Mutations in a minibinder against an HK97 gp10 family phage protein

The target is an HK97 gp10 family phage protein from Micrococcaceae.

Target sequence: MRASPVAKSLRVKIDGAGQLKAAGARAAGRIKQELQSALEAEAAELEQDAQDNVRVDSGDLRDSIEARVGDMTADVAPRSGNLDGPYEKAMVNEFGKSSDPGHPYMVPAAEASRKRWPERARQAIERGANG

Starting binder: SFEEFLERILYLLFAAIANGGELPEDFDDGFDEAMEDLTDEQKEAIKEEKKEQKKILKKKGSASSIIDLILSIILVLVESSIKVSLPN

The predicted pose of the binder on its target:
């Protein structure tokens, strides 16, 4: 009994597509793993920069700043659950008001991260792709 | 999800490489299909880069051009993954 030419052609086509999907999934997994680790490192550095920027006499504001990292997401913010008067402490420290000129802490940290993160991410993609 | 988007996009890249480096006829449809794995926020973040990709796809498709465009899309999405917020 011999396989038909059509059955042979279909088998080769299916095997090739399956191998391409598997290769894509492995590369995506490696790249995602490297990006996730880089995101955690970047978010931690952004958190530390923001904490370092807070005025020395605003320790509860400094301590309220927390990075929360999920699946390819990161959010860095002062967390209002640890602040009395979160609007005044977080917003007035950043932007000021008529009687308080403010002392920006989150925006400068975000700007530093914006300059740093693209290169860190590119390097993570390269590590995952080459792994 | 982002990982599912990567799987579909890398599959399209590998298929183009297997096709002698030429853009497959259904590449644009495959790209649009991969976009379904992204959130509306992610789609908006890459809106301008996607327009540039459509120009390149119509002009010349090669594996190296596709690699560059896929990397630029991934980097735009990754750039939007970090948010800074303040209490409202």
């Amino acid at each position: 009994m011999r396989a038909s030419p059509v059955a042979k052609s279909l088998r080769v086509k299916i095997d090739g597509a399956g191998q391409l999907k598997a290769a894509g999934a492995r590369a995506a997994g490696r790249i995602k793993q490297e990006l996730q680790s880089a995101l955690e490192a970047e978010a931690a550095e952004l958190e530390q920069d923001a904490q370092d920027n807070v005025r020395v006499d605003s320790g509860d504001l400094r301590d309220s700043i927390e990075a929360r990292v999920g699946d390819m997401t990161a959010d860095v913010a002062p967390r209002s659950g640890n602040l009395d008067g979160p609007y005044e402490k977080a917003m007035v420290n950043e932007f000021g008001k008529s009687s308080d000129p403010g002392h920006p802490y989150m925006v400068p940290a975000a700007e530093a991260s914006r300059k740093r993160w693209p290169e860190r991410a590119r390097q993570a993609i390269e590590r995952g792709a080459n792994g | 999800s982002f990982e599912e988007f990567l799987e579909r996009i890398l599959y399209l890249l590998f298929a183009a490489i297997a096709n002698g480096g030429e853009l497959p006829e259904d590449f644009d449809d495959g790209f649009d299909e991969a976009m379904e794995d992204l959130t509306d926020e992610q789609k908006e973040a890459i809106k301008e880069e996607k327009k540039e990709q459509k120009k390149i796809l119509k002009k010349k498709g090669s594996a190296s051009s596709i690699i560059d465009l896929i990397l630029s899309i991934i980097l735009v999405l990754v750039e939007s993954s970090i948010k800074v917020s303040l209490p409202n």

All structures and changes in binding described here are predictions, not measurements.

1. The double mutant p.Phe14Asn, p.Val78Asn scores far below the starting design. Originally, binder Phe14 lies against target Ala23 and Gly24, while Val78 meets target Leu35 and Trp117. The mutant cannot be placed on the target reliably. Polar amides probably suit these nonpolar surfaces poorly, though the two effects cannot be separated. The starting design remains the running best.

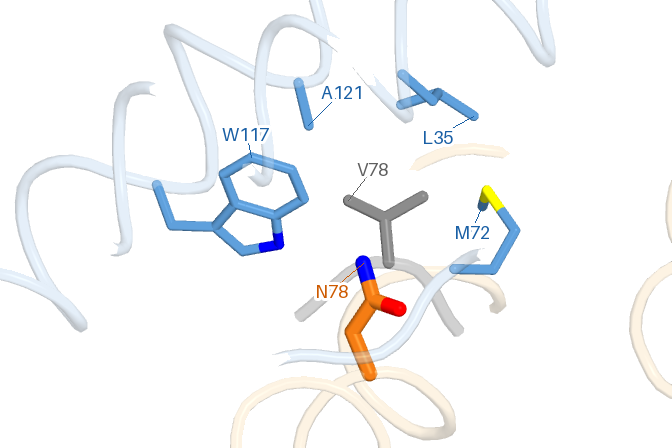
p.Val78Asn with target Leu35, Met72, Trp117 and Ala121; in close-ups the old side chain is gray, the new one orange and target residues blue. Here and below, any dashes link polar atoms that lie close in one sampled model; the text goes by what most predictions agree on, which may be fewer bonds.

2. With p.Leu71Lys, the design is expected to be a stronger binder. Leu71, in the binder's fourth helix, only grazes target Ile125, whereas lysine forms a salt bridge with target Glu126. Pairing charges seems a better use of this position. Binder Val78 also picks up target Met72, and this mutant becomes the running best.

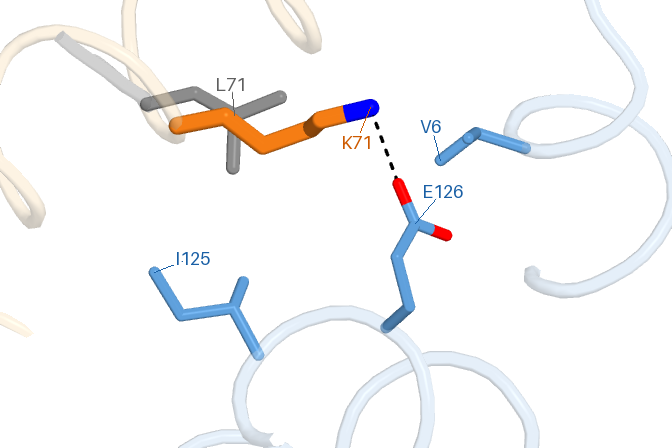
p.Leu71Lys with target Val6, Ile125 and Glu126.

3. The mutant p.Phe14Ala scores far below the running best and is dropped. In the binder's first helix, the Phe14 ring covers target Ala23, Gly24 and Ala27; alanine reaches only Gly24. Such small target residues probably leave a shallow surface that takes a large side chain to cover. Contacts also shift at binder Phe2, Glu3, Leu6 and Glu7.

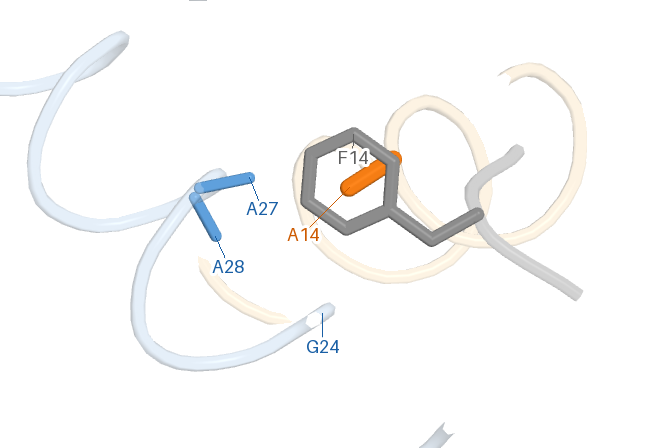
p.Phe14Ala with target Gly24, Ala27 and Ala28, the old binder laid onto the new pose.

4. A much weaker binder is expected from p.Leu13Gln, which is not kept. Neither side chain at this first-helix position has a lasting contact with the target. Elsewhere, binder Val78 loses target Met72, while Phe2 and Ser81 gain contacts. These shifts do not explain so large a drop.

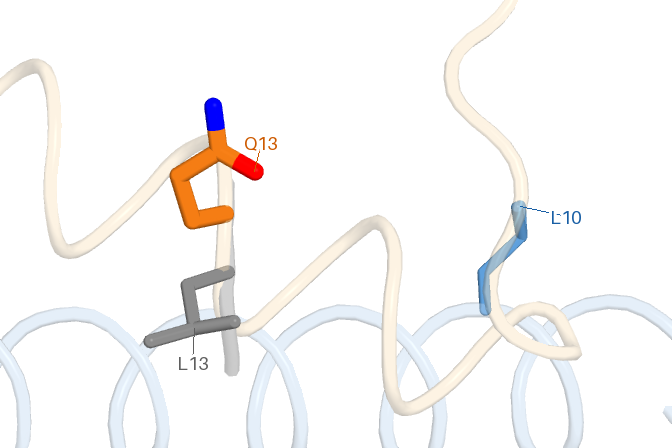
p.Leu13Gln with target Leu10.

5. The mutant p.Glu79Leu scores above the running best and replaces it. Glu79, in the binder's fourth helix, hardly reaches target Trp117, but leucine rests on target Pro118, whose nonpolar ring plausibly favors a hydrocarbon neighbor. Binder Lys71 also settles against target Ile125 and Glu126, although binder Leu75 loses target Arg122.

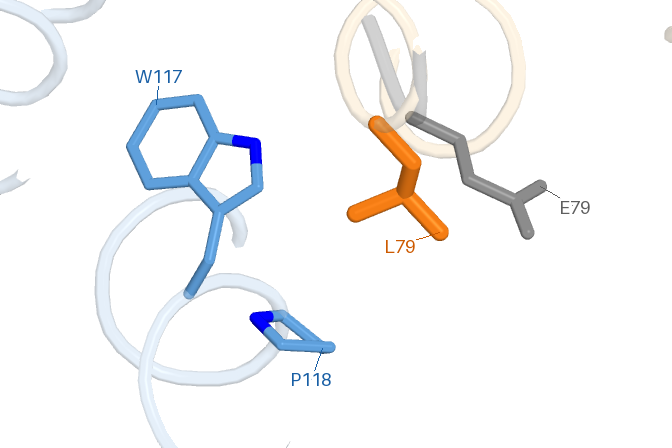
p.Glu79Leu with target Trp117 and Pro118.

6. Together, p.Lys71Gln and p.Val84Asp are expected to give a much weaker binder. Gln71 gives up the salt bridge to target Glu126. On the binder's strand, Val84 sits among target Leu46, Met106 and Ala110; aspartate keeps only Ala110 and adds a salt bridge to target Arg114. Binder Ile82 also loses target Ala43, Leu46 and Ala74. The new charge pair apparently cannot repay these losses, but neither mutation can be blamed individually. Both are discarded.

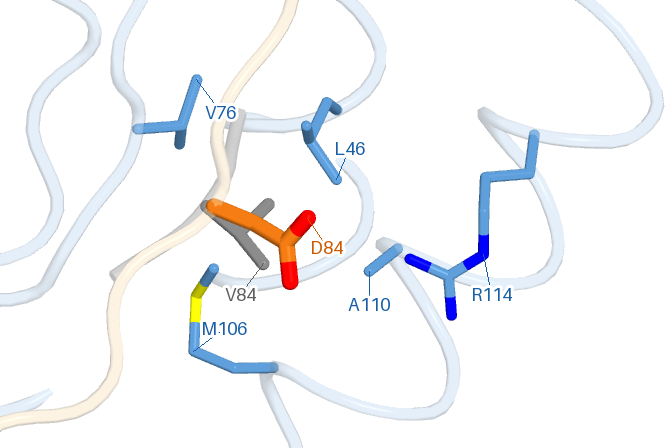
p.Val84Asp with target Leu46, Val76, Met106, Ala110 and Arg114.

7. With p.Leu6Phe, the design scores far below the running best, so leucine stays. Leu6, in the binder's first helix, touches target Ala28 and Ile31; phenylalanine instead meets Ile31, Lys32 and Leu35. Binder Phe2 loses target Leu35, and binder Glu7 loses target Ala28. The larger ring may win its contacts by disturbing its neighbors' fit.

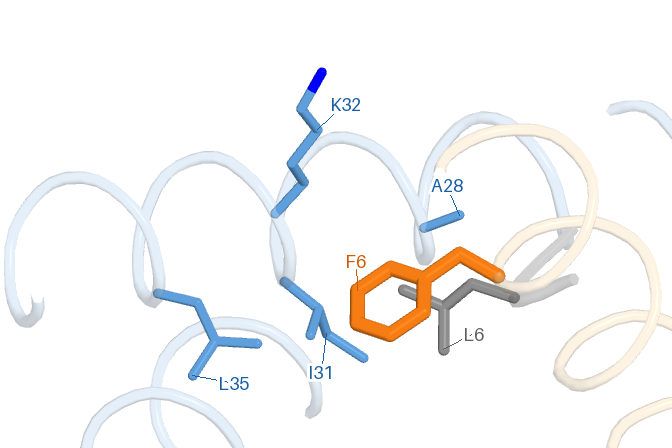
p.Leu6Phe with target Ala28, Ile31, Lys32 and Leu35.

8. The mutant p.Val78Ala scores about level with the running best, which stands. In the binder's fourth helix, alanine gives up valine's packing against target Met72 and Trp117, but retains target Leu35 and the backbone hydrogen bond to Trp117. Binder Ile74 now reaches target Ile31, and binder Leu79 reaches target Trp117, which may compensate.

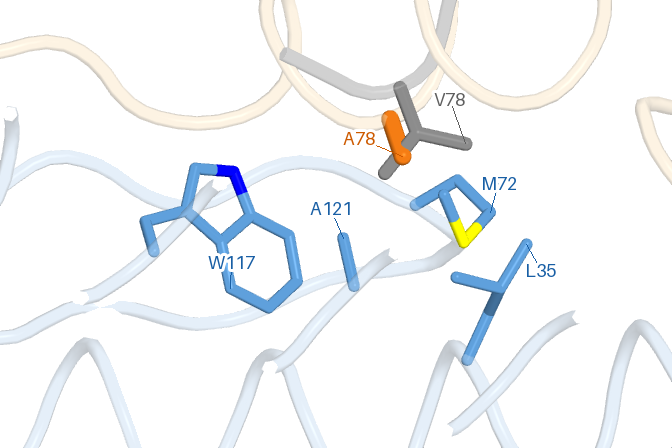
p.Val78Ala with target Leu35, Met72, Trp117 and Ala121.

9. Predicted binding is essentially unchanged by p.Tyr11Phe, and the mutation is not adopted. Either ring, projecting from the binder's first helix, lies against target Leu20 and Lys21, suggesting that the hydroxyl adds little. The salt bridge from binder Glu3 to target Lys32 disappears without evident cost.

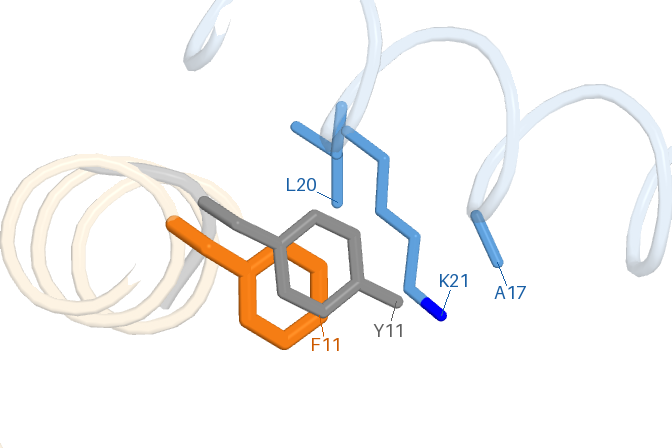
p.Tyr11Phe with target Ala17, Leu20 and Lys21.

10. The pair p.Glu3Tyr and p.Leu6Val scores far below the running best and is set aside. In the binder's first helix, Tyr3 trades the salt bridge with target Lys32 for packing against Ala28 and Lys32. The shorter Val6 keeps target Ala28 but loses Ile31. Further off, binder Val78 loses target Met72, and binder Ser81 loses target Leu39. Position 6 may need leucine's particular reach, though the tyrosine could also be responsible.

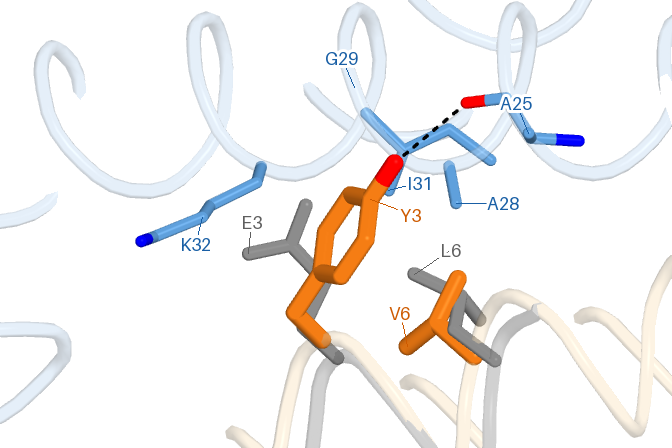
p.Glu3Tyr and p.Leu6Val with target Ala25, Ala28, Gly29, Ile31 and Lys32.

11. With p.Ser81Ala, the design is expected to bind about as well as the running best, which keeps its serine. At the end of the binder's fourth helix, both residues touch target Leu39 and form a backbone hydrogen bond with target Ala74; alanine also meets target Met72. That bond needs no side-chain hydroxyl, which probably explains the tolerance.

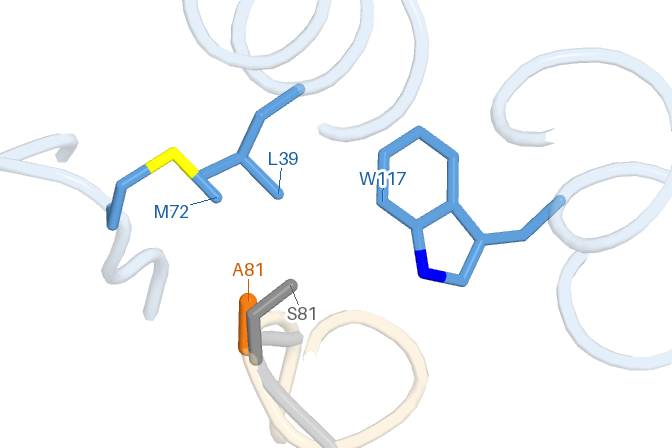
p.Ser81Ala with target Leu39, Met72 and Trp117.

12. The mutant p.Gly61Pro scores on a par with the running best and is not carried forward. Neither residue in this binder loop makes a persistent target contact, and the loop seems to accept proline's stiffer backbone. A new hydrogen bond from binder Ser81 to the backbone of target Met72 brings no apparent benefit.

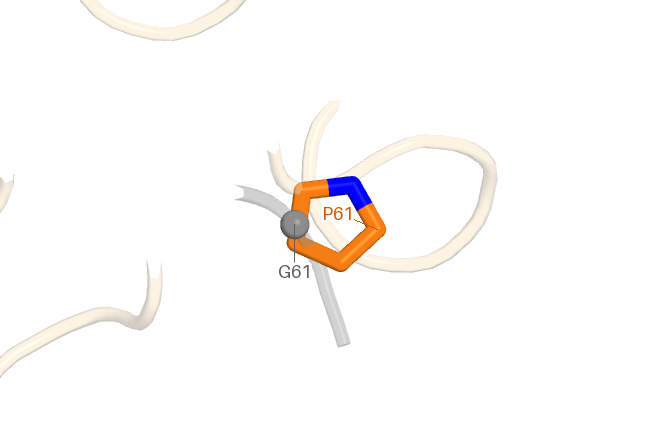
p.Gly61Pro, with no target residue close enough to be drawn.

13. Combining p.Leu13Ala and p.Val78Ala is expected to give a stronger binder, and this becomes the running best. Binder position 13 still has no lasting target contact. Ala78 again keeps target Leu35 and the hydrogen bond to Trp117 while shedding valine's other packing. Binder Ile74 gains target Ile31, and binder Glu3 exchanges its salt bridge for packing against target Ala28 and Lys32. Since p.Val78Ala alone is neutral, p.Leu13Ala probably contributes, by itself or through the combination. The contacts do not explain why alanine and glutamine fare so differently at position 13.

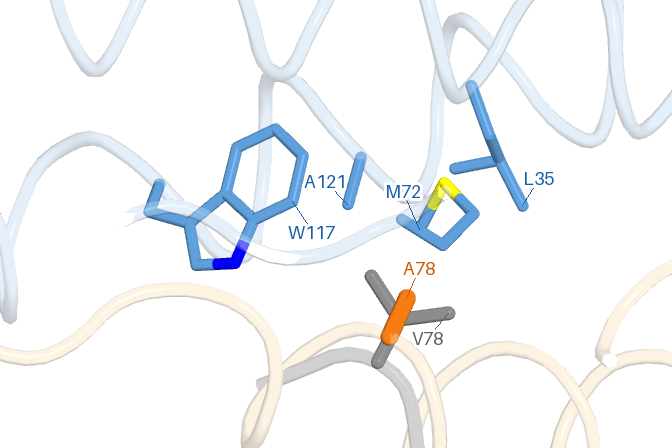
p.Val78Ala with target Leu35, Met72, Trp117 and Ala121.

14. The mutant p.Leu79Trp scores below the running best and is dropped. Tryptophan rests on target Pro118, as leucine does, and finds no new partner. Binder Phe2 gains target Lys32, but binder Glu3, Lys71 and Ala78 lose target Ala28, Ile125 and Leu35, respectively. The bulky indole may nudge the fourth helix out of its close fit.

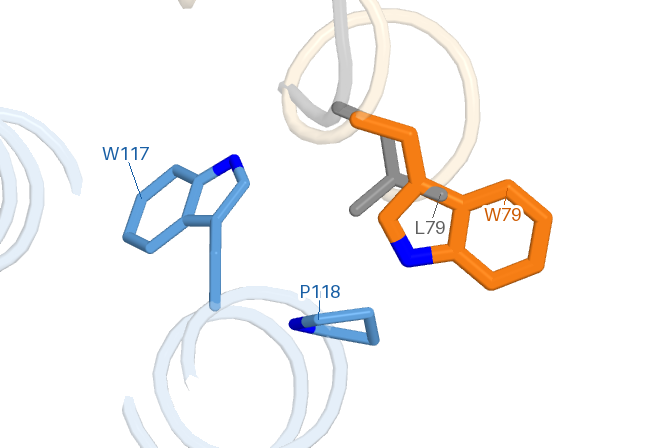
p.Leu79Trp with target Trp117 and Pro118.

15. With p.Ile17Asn and p.Leu79Tyr, the design is expected to be a weaker binder, and neither mutation is kept. In the binder's first helix, Asn17 loses isoleucine's contact with target Leu10. Tyr79 stays on target Pro118, but binder Glu3 and Ala78 again lose target Ala28 and Leu35. The resemblance to the tryptophan mutant suggests that aromatic bulk fits poorly at position 79, although the asparagine may share the cost.

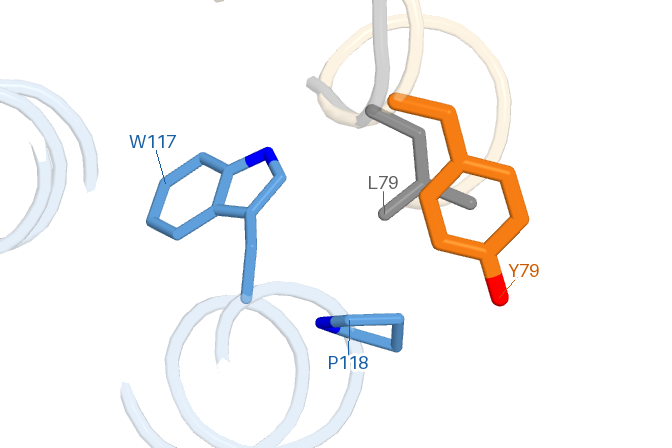
p.Leu79Tyr with target Trp117 and Pro118.

16. The mutant p.Glu7Ala scores about the same as the running best, which is retained. Glu7, in the binder's first helix, lies against target Ala25 and Ala28, whereas alanine only skims these and Gly24. Binder Phe2 gains target Lys32. The glutamate's packing appears either to matter little or to be readily offset.

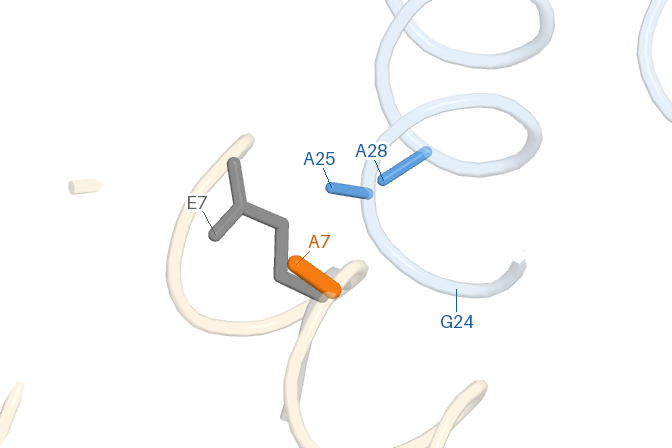
p.Glu7Ala with target Gly24, Ala25 and Ala28.

The best design overall is mutant 13, which carries p.Leu13Ala, p.Leu71Lys, p.Val78Ala and p.Glu79Leu. It is expected to be a much stronger binder than the starting design, and its interface is predicted with confidence.

Final binder: SFEEFLERILYLAFAAIANGGELPEDFDDGFDEAMEDLTDEQKEAIKEEKKEQKKILKKKGSASSIIDLIKSIILVLALSSIKVSLPN

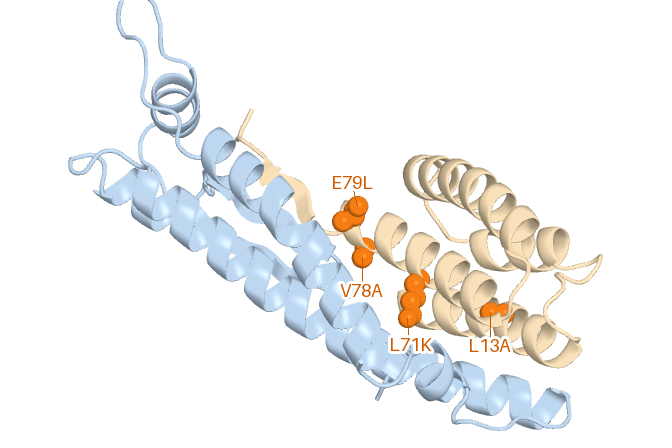
The final complex, with the target pale blue, the binder pale orange and side chains that differ from the start as orange spheres.

Against this target, the predictions favor a mostly nonpolar interface with carefully sized side chains. On the binder's first helix, they favor a broad ring at position 14 over target Ala23, Gly24 and Ala27, and leucine at 6 against target Ala28 and Ile31. Binder position 11 accepts tyrosine or phenylalanine, and 7 accepts glutamate or alanine. On the fourth helix, they favor lysine at 71 to pair with target Glu126, and leucine at 79 against target Pro118. Alanine suffices at binder positions 78 and 81, where backbone hydrogen bonds persist, and alanines at 13 and 78 are favored as a pair.

In the modelled complex, the binder's strand pairs with the backbone of target Ala74 and Val76. Binder Ile82 and Val84 cover a hydrophobic surface that includes target Leu39, Leu46, Met106 and Trp117, and binder Leu86 and Pro87 extend the contact around target Pro78. Nonpolar residues look appropriate here, though only position 84 is varied, and never alone.

The predictions argue against alanine at binder position 14, phenylalanine at 6, glutamine at 13 and tryptophan at 79. With less certainty, because the evidence comes from double mutants, they also discourage putting asparagine or aspartate on the nonpolar contacts at 14, 17, 78 and 84.